# A nanobody interface with a CwlJ-like cell wall hydrolase

The target is the spore germination cell wall hydrolase CwlJ-like protein from Parvularcula.

Target sequence: MRRAAILSLFLLLACSPDPEPAPAPSPVPQTERADAALPTEELVCLATAAYFEARGEGEEGMAAVAHVVMNRAESEAYPDTPCAVVTQRRGRSCQFSWYCDGKPDQPKNLARYAEALTVARAVMNGEAPDPTDGATMFHASRSTPYWAQHASMTAEIGSHRFYRLD

Starting nanobody, numbered sequentially along the chain: QVQLQESGGGLVQAGGSLRLSCAASGRTFSDDAVGWFRQAPGTEREFVAAIFAVNGTTYYADSVKGRFTISIDKAKNTVYLQMNSLKPEDTAVYYCAADEVGLSSDSREYWGQGTQVTVSS

Predicted starting complex, target first:
């Protein structure tokens, strides 16, 4: 009975984040299929950013953050992988403040993290539309950073405003 | 501790030129929006020019377009304001400001102490 409870927890996690385990009868474009059994390092970086920035903002909020990371990774002006974008520093500070705050970067809310993994996988595979219309920057809606007046606001999703440079 | 240090201000005759510098310590400008602002006595601080460090995109107030040029030297972690065809109306204290442009719910802005520019007629 005690081992069955542990197995039930593992079964729940295995059922939530993975894509279809069964073989497909007809091919779909398989341009960037991840290993179904294990998340990649890049997927983990993307999901962690979505979790820490947008947990509690639903799937759209997490997708928005994940898309901004991917949009940066695809731009020549930024580091070219999700992990490099997420871990990017600016001297002694970081692009994502949670990455450099000296605290453990392990998500504590496993249900929210599983949601973030599911969303990040869909974004990374090109299966989720970009609700930010190509944004590469965001700030909290409660703040009024000077730079925002010089960028194109493309969306307001959850507690964030999203921007693109023209 | 982040610090911005302006330099290059001074007295110049109308029609002359000055180059202001803004050097940063404690952070790099790599993804910042860096701007110049100015304030004359009895007025509110006004926007002059800005540059997005990530791609070099620039913006100017209408009153300075064609006369002022903002630029960045990332290797020196320094932003410049080249001011040409100066007018008495350009007389002000010029402030450098850096604003975080990024992927964080938190954003910070940093200001220099200002440098005086005086344009005599």
């Amino acid at each position: 009975m005690r081992r069955a409870a542990i197995l039930s927890l593992f079964l729940l996690l295995a059922c939530s984040p993975d894509p279809e385990p069964a073989p497909a009868p007809s091919p779909v474009p398989q341009t960037e299929r991840a290993d179904a059994a294990l998340p990649t390092e890049e997927l983990v970086c993307l999901a962690t950013a979505a979790y820490f920035e947008a947990r509690g903002e639903g799937e759209e909020g997490m997708a928005a953050v994940a898309h901004v990371v991917m949009n940066r990774a695809e731009s020549e002006a930024y580091p070219d992988t999700p992990c490099a974008v997420v871990t990017q520093r600016r001297g002694r500070s970081c692009q994502f403040s949670w990455y450099c705050d000296g605290k453990p970067d392990q998500p504590k809310n496993l249900a929210r993290y599983a949601e973030a993994l599911t969303v990040a996988r869909a974004v990374m595979n090109g299966e989720a539309p970009d609700p930010t219309d190509g944004a590469t920057m965001f700030h909290a809606s409660r703040s009024t950073p000077y730079w925002a007046q010089h960028a194109s606001m493309t969306a307001e999703i959850g507690s964030h405003r999203f921007y693109r440079l023209d | 501790q982040v610090q911005l240090q302006e330099s290059g201000g001074g007295l110049v005759q109308a029609g002359g030129s000055l180059r202001l510098s803004c050097a940063a310590s404690g952070r790099t400008f790599s993804d910042d929006a860096v701007g110049w602002f100015r304030q004359a006595p009895g007025t509110e601080r006004e926007f002059v020019a800005a540059i997005f460090a990530v791609n070099g995109t620039t913006y100017y107030a209408d009153s300075v377009k064609g006369r002022f040029t903002i630029s960045i030297d990332k290797a020196k972690n320094t932003v410049y304001l080249q001011m040409n065809s100066l007018k008495p109306e350009d007389t002000a204290v010029y402030y450098c400001a850096a604003d975080e442009v990024g992927l964080s719910s938190d954003s910070r802005e940093y200001w220099g102490q200002g440098t005086q520019v005086t344009v005599s007629s």

Every structure described here, and every gain, loss or lack of change, is a computational prediction rather than a measurement.

## CDR1 and the target's aromatic patch

The first step makes the replacement Ala33Tyr in the binder's CDR1, where the alanine rests against the target's Trp147. The new design scores far above the starting one and becomes the running best. Tyr33 reaches the target's Tyr146, Trp147 and His150 and forms a hydrogen bond with the histidine. A large ring with a polar tip probably suits this helical patch because it covers aromatic surface that a methyl group cannot reach.

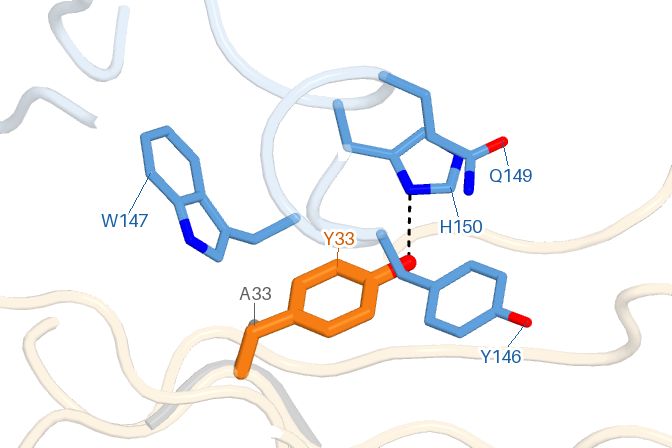
Ala33Tyr beside the target's Tyr146, Trp147, Gln149 and His150, with the old side chain in gray, the new one in orange and target residues in blue. Each close-up shows one of several predicted models, with close polar atoms joined by dashes; the discussion ignores those that don't recur across predictions.

## The center of CDR3

The next step combines Val101Met and Gly102Arg in CDR3. Val101 lies against the target's Met137 and Trp147, while Gly102 only brushes the surface around Arg90, Gln95 and Phe138. The modelled interface improves, and both replacements are carried forward. Met101 keeps the valine's partners and extends to the target's Leu165, while Arg102 lies along Gln95 and Ser97 and hydrogen-bonds to the backbone of Cys94. Both longer side chains appear to fill unused space, though their contributions cannot be separated.

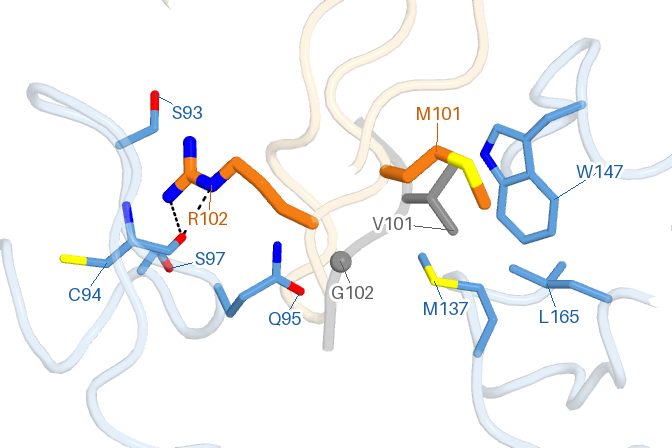
Val101Met and Gly102Arg among the target's Cys94, Gln95, Ser97, Met137, Trp147 and Leu165.

Met101Leu and Ser104Leu follow in the same loop. Met101 spans the target's Met137, Trp147 and Leu165, and Ser104 sits against Phe96 while hydrogen-bonding to Glu53, Ser97 and the backbone of Gln95. This design ranks far lower, leaving the running best unchanged. Leu101 retains only Trp147 of its three hydrophobic partners, and Leu104 touches the target's Phe96 and Ser97 without the serine's hydrogen bonds. Shorter reach at 101, extra bulk at a polar site at 104, or both may be responsible.

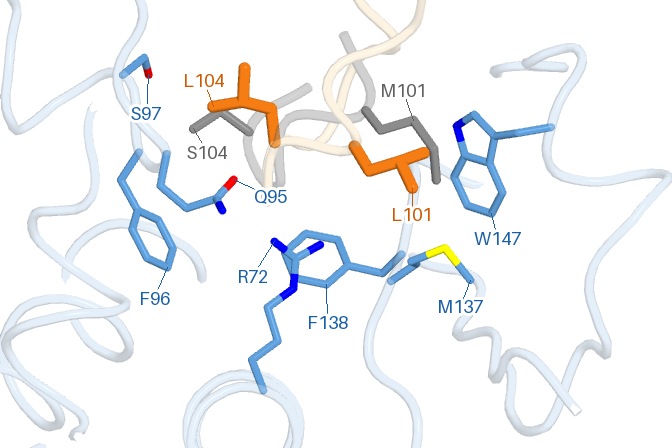
Ser104Leu and Met101Leu with the target's Arg72, Gln95, Phe96, Ser97, Met137 and Trp147.

Another CDR3 step pairs Asp99Gln with Arg102Leu. Asp99 touches the target's Trp147, and Arg102 contacts Cys94, Gln95 and Ser97. The pair is predicted to bind better and joins Tyr33 and Met101 in the running best. Gln99 meets the target's Pro145, Tyr146 and Trp147 and hydrogen-bonds to the backbone of the last two. Leu102 settles against the target's Arg90 and Gln95, and in CDR1 Thr28 gains hydrogen bonds to Arg90. The longer reach of glutamine may help, as may removing a positive charge near Arg90, but neither is tested alone.

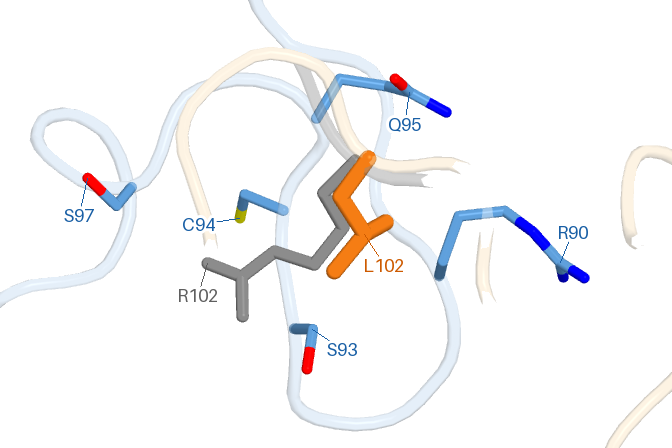
Arg102Leu near the target's Arg90, Ser93, Cys94, Gln95 and Ser97.

## Polar contacts in CDR1 and CDR2

Asp31Phe in CDR1 is tried with Tyr59Ser in CDR2. Asp31 forms a salt bridge with the target's Arg90 and a hydrogen bond with Gln95, while Tyr59 leans on His150 and bonds to its backbone. The ranking is essentially unchanged, and neither replacement is kept. Phe31 lies against the target's Arg89, Arg90 and Gln95, and Ser59 still touches His150. The ring's added surface may compensate for the lost polar bonds, or those bonds may contribute little.

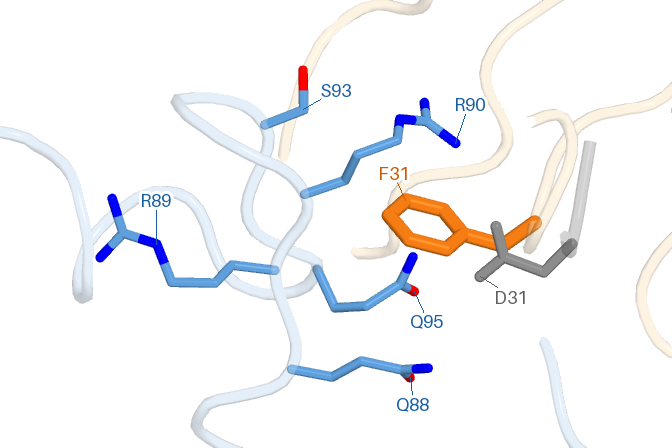
Asp31Phe beside the target's Gln88, Arg89, Arg90, Ser93 and Gln95.

The following step introduces Thr57Asp in CDR2 and Arg108Ala in CDR3. Thr57 hydrogen-bonds to the backbone of the target's Leu165, whereas Arg108 has no stable partner on the target. The design scores far below the running best and is set aside. Asp57 hardly engages Leu165 or Asp166, Ala108 stays out of contact, and the binder's Thr28 and Asp32 lose their bonds to Arg90. Repulsion between Asp57 and the target's acidic Asp166 is plausible, although an indirect effect of losing Arg108 cannot be excluded.

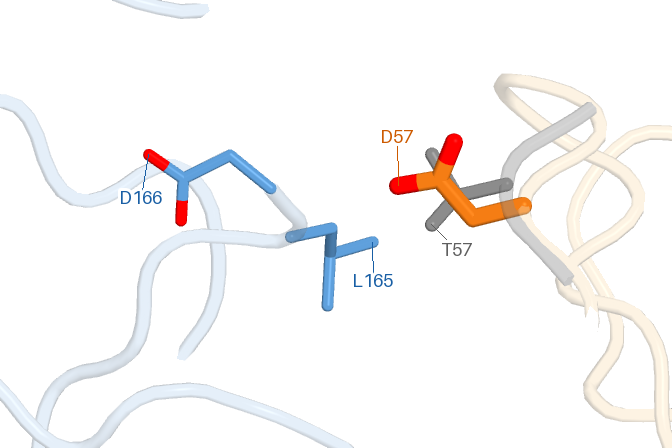
Thr57Asp next to the target's Leu165 and Asp166.

Asp32Tyr alone replaces a CDR1 residue that forms a salt bridge with the target's Arg90. The modelled interface deteriorates, so the aspartate stays. Tyr32 only grazes Arg90, and the binder's Thr28 also loses a hydrogen bond to it. Unlike the ring at position 31, this one finds almost no surface in exchange, which suggests that the charge pair is useful here.

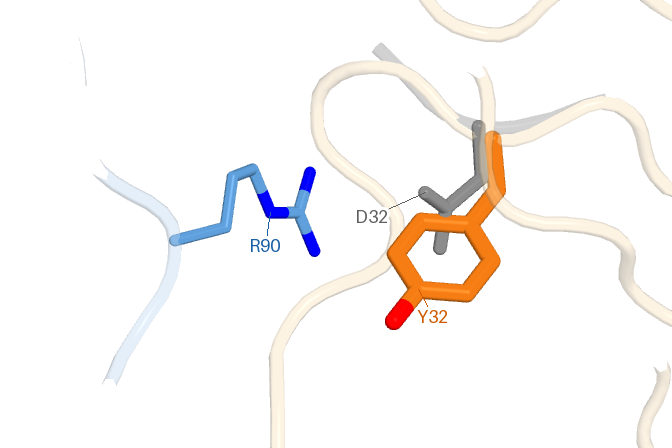
Asp32Tyr and the target's Arg90.

## Position 33 and the rim around Arg90

Tyr33Ser shortens the binder side chain that covers the target's Tyr146, Trp147 and His150. It ranks lower than the running best and is not retained. Ser33 touches only Trp147 and makes no hydrogen bond to His150. A hydroxyl seems insufficient without the ring that carries it across the patch.

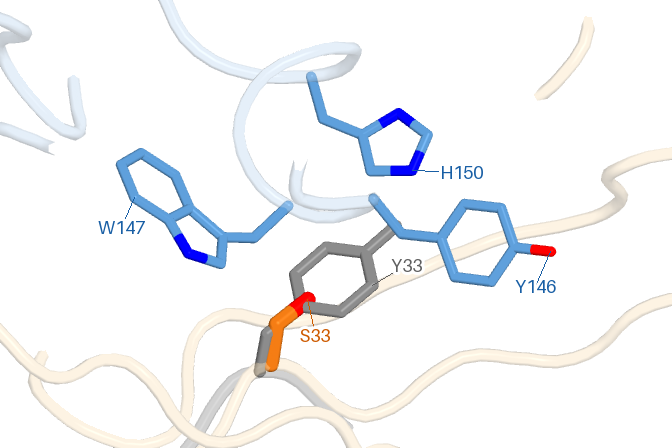
Tyr33Ser against the target's Tyr146, Trp147 and His150.

Tyr33Ala is then combined with Leu102Pro, altering both the binder's contact with that aromatic patch and its contact with the target's Arg90 and Gln95. The result is predicted to bind far worse and is discarded. Ala33 keeps Trp147 and makes a backbone hydrogen bond to Tyr146, but loses His150. Pro102 scarcely meets the target, and the binder's Thr28 and Ser30 release Arg90. The first step points to a cost for alanine, and proline may add to it by constraining the CDR3 backbone.

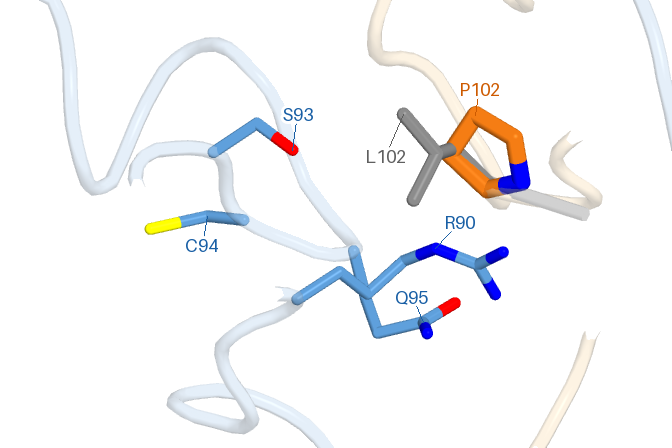
Leu102Pro near the target's Arg90, Ser93, Cys94 and Gln95.

Thr28Trp and Leu102Glu change two binder residues around the target's Arg90: Thr28 hydrogen-bonds to it, and Leu102 lies against both it and Gln95. The design scores below the running best, which stands. Trp28 rests on Arg90 without hydrogen bonding. Glu102 touches the target's Arg90, Cys94 and Gln95 and bonds to Ser93, but forms no salt bridge. Lost hydrogen bonds at 28 or a poorly compensated charge at 102 could each explain the decline.

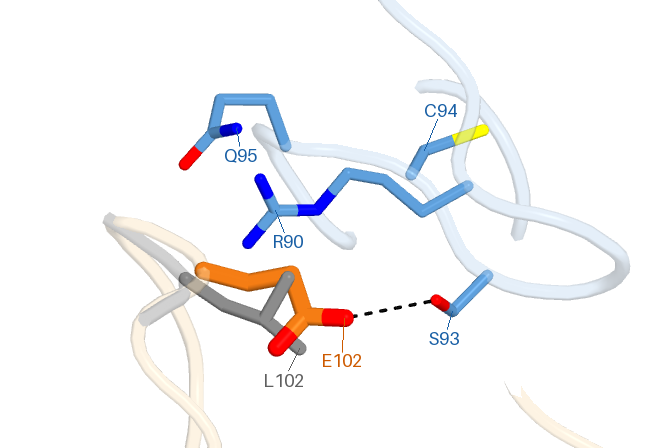
Leu102Glu with the target's Arg90, Ser93, Cys94 and Gln95.

Ser30Gly removes a CDR1 hydroxyl, at a position that hydrogen-bonds to the target's Arg90. Predicted binding stays about the same, and the running best keeps its serine. Gly30 has little contact with the arginine, but the binder's Arg27 and Phe29 gain hydrogen bonds to that residue. The loop seems able to substitute one such bond for another.

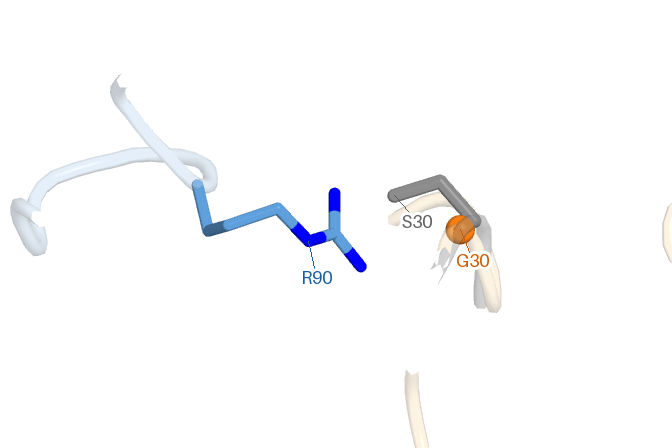
Ser30Gly beside the target's Arg90.

## CDR2 and its neighboring loops

Val54Ile in CDR2 accompanies Leu102Pro in the next step. Val54 sits against the target's Ala77 and Tyr78, and Leu102 against Arg90 and Gln95. The modelled interface deteriorates sharply, and both replacements are dropped. Ile54 keeps the valine's partners, while Pro102 retains only Gln95. The binder's neighboring Met101 loses its contact with Leu165 and its backbone bond to Gln95. Proline, now present in two large declines, is the likelier cause, perhaps because it distorts CDR3.

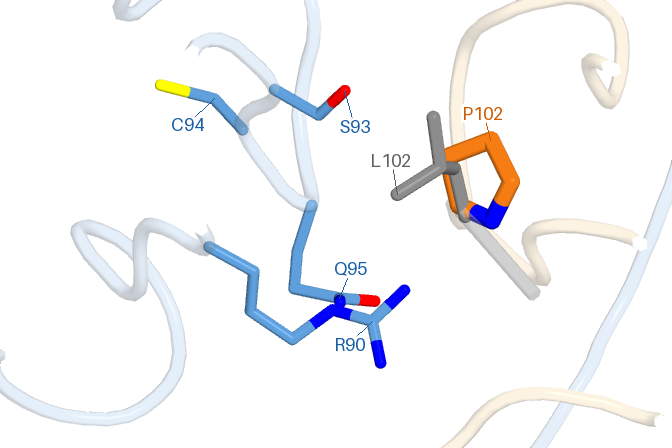
Leu102Pro among the target's Arg90, Ser93, Cys94 and Gln95.

Tyr33Ile is next paired with Ala50Val in CDR2. Tyr33 covers the target's Tyr146, Trp147 and His150, whereas Ala50 lies at the edge of contact with His150. This design ranks far lower and is not carried forward. Ile33 keeps Tyr146 and Trp147 but loses His150, and Val50 now touches Tyr146 and His150. Two branched aliphatic side chains appear to be a poor substitute for one flat, hydrogen-bonding ring, though valine may also crowd the site.

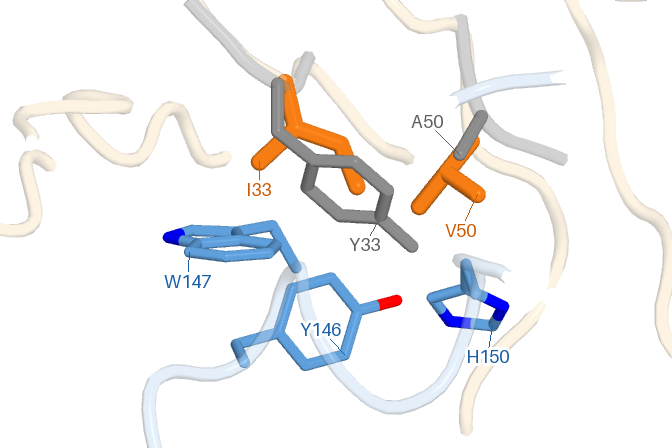
Tyr33Ile and Ala50Val facing the target's Tyr146, Trp147 and His150.

Thr57Asp returns, this time with Ser104Ala. Thr57 bonds to the backbone of the target's Leu165, and Ser104 bonds to Glu53, Ser97 and the backbone of Gln95. The combination is predicted to bind worse, so the running best is unchanged. Asp57 again makes little contact. Ala104 preserves backbone bonds to the target's Gln95 and Ser97 and touches Glu53 and Phe96, but lacks the hydroxyl's bonds. Since aspartate at 57 also appears in an earlier decline, the cost cannot be assigned to the missing hydroxyl.

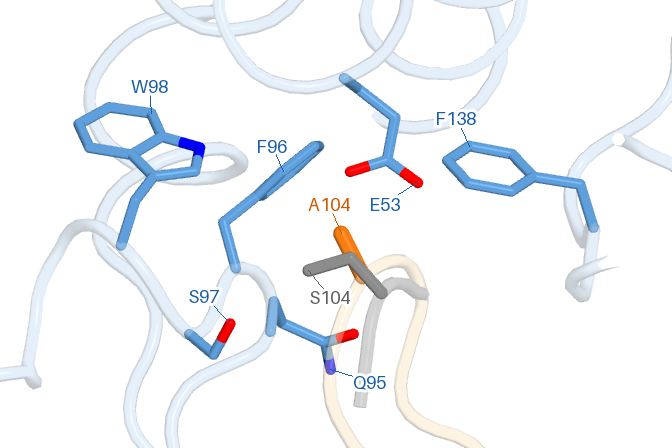
Ser104Ala with the target's Glu53, Gln95, Phe96, Ser97, Trp98 and Phe138.

A further step makes Thr57Tyr and Gln99Val, replacing the binder residues that bond to the target's backbone at Leu165 and at Tyr146 and Trp147, respectively. The design scores level with the running best and is not adopted. Tyr57 lies against the target's Asp166, while Val99 only skims Trp147. Either the tyrosine offsets a loss at 99 or neither set of hydrogen bonds is essential. The tolerance of tyrosine also suggests that the difficulty with Asp57 lies more in its charge than in the lost bond.

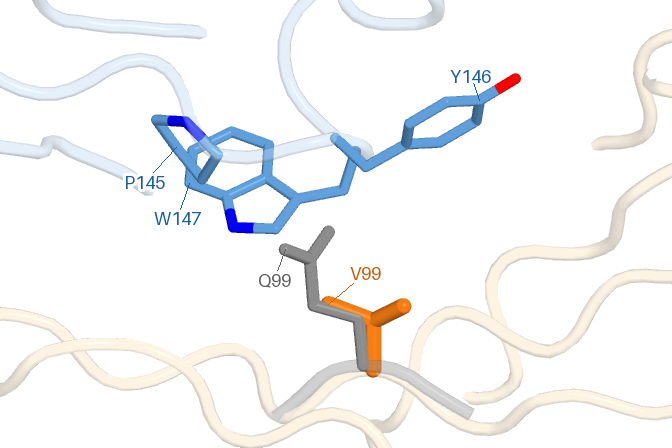
Gln99Val beside the target's Pro145, Tyr146 and Trp147.

## CDR3 against the target's hydrophobic surfaces

Leu103Tyr changes a CDR3 residue nestled among the target's Arg72, Gln95, Phe96, Met137 and Phe138. On its own it scores far below the running best, and leucine is retained. Tyr103 keeps a backbone bond to Gln95, but its side chain rests only on Phe138. The pocket probably cannot accommodate a longer, rigid ring with a polar tip.

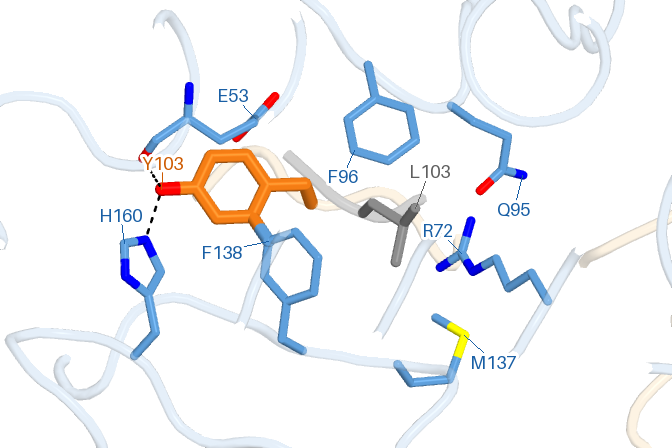
Leu103Tyr among the target's Glu53, Arg72, Gln95, Phe96, Met137, Phe138 and His160.

Tyr33Asn and Gln99Leu alter two binder residues that share the target's Tyr146 and Trp147, with Tyr33 also reaching His150 and Gln99 reaching Pro145. The design ranks lower and is not kept. Asn33 touches only Trp147 and Leu99 only Tyr146, and the hydrogen bonds from both positions disappear. Reduced coverage at 33 fits the other variants there, while the share due to Leu99 is uncertain.

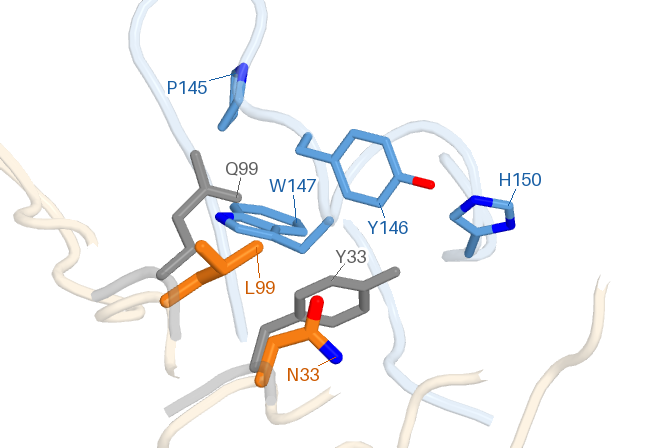
Tyr33Asn and Gln99Leu with the target's Pro145, Tyr146, Trp147 and His150.

## The resulting interface

The best design overall comes from the fourth step and differs from the start by Ala33Tyr, Asp99Gln, Val101Met and Gly102Leu. It ranks far higher than the starting nanobody, and its interface is predicted with confidence.

Final sequence: QVQLQESGGGLVQAGGSLRLSCAASGRTFSDDYVGWFRQAPGTEREFVAAIFAVNGTTYYADSVKGRFTISIDKAKNTVYLQMNSLKPEDTAVYYCAAQEMLLSSDSREYWGQGTQVTVSS

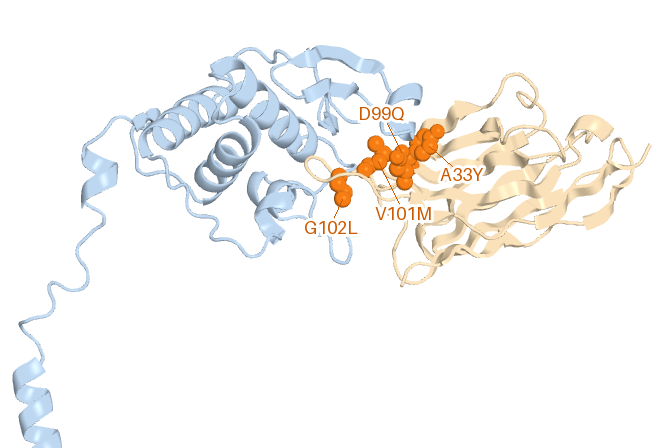
The final complex, with the target in pale blue, the binder in pale orange and the side chains that differ from the start as orange spheres.

The predictions most clearly favor tyrosine at binder position 33, covering the target's Tyr146, Trp147 and His150, and leucine at 103, in the pocket lined by Phe96, Met137 and Phe138. They also favor aspartate at 32 opposite the target's Arg90, whereas positions 30, 31 and 59 appear more tolerant.

Support for the other CDR3 choices comes only from paired replacements. These favor a long, flexible hydrophobic side chain at 101 that reaches the target's Leu165, leucine at 102 against Arg90 and Gln95, and a small residue such as serine at 104 near Glu53 and Ser97. Glutamine fits at 99 but may be replaceable.

The predictions argue against smaller, non-aromatic residues at 33 and against tyrosine at 32 or 103. With less certainty, they also disfavor proline at 102, leucine at both 101 and 104 together, and an acidic residue at 57 beside the target's Asp166.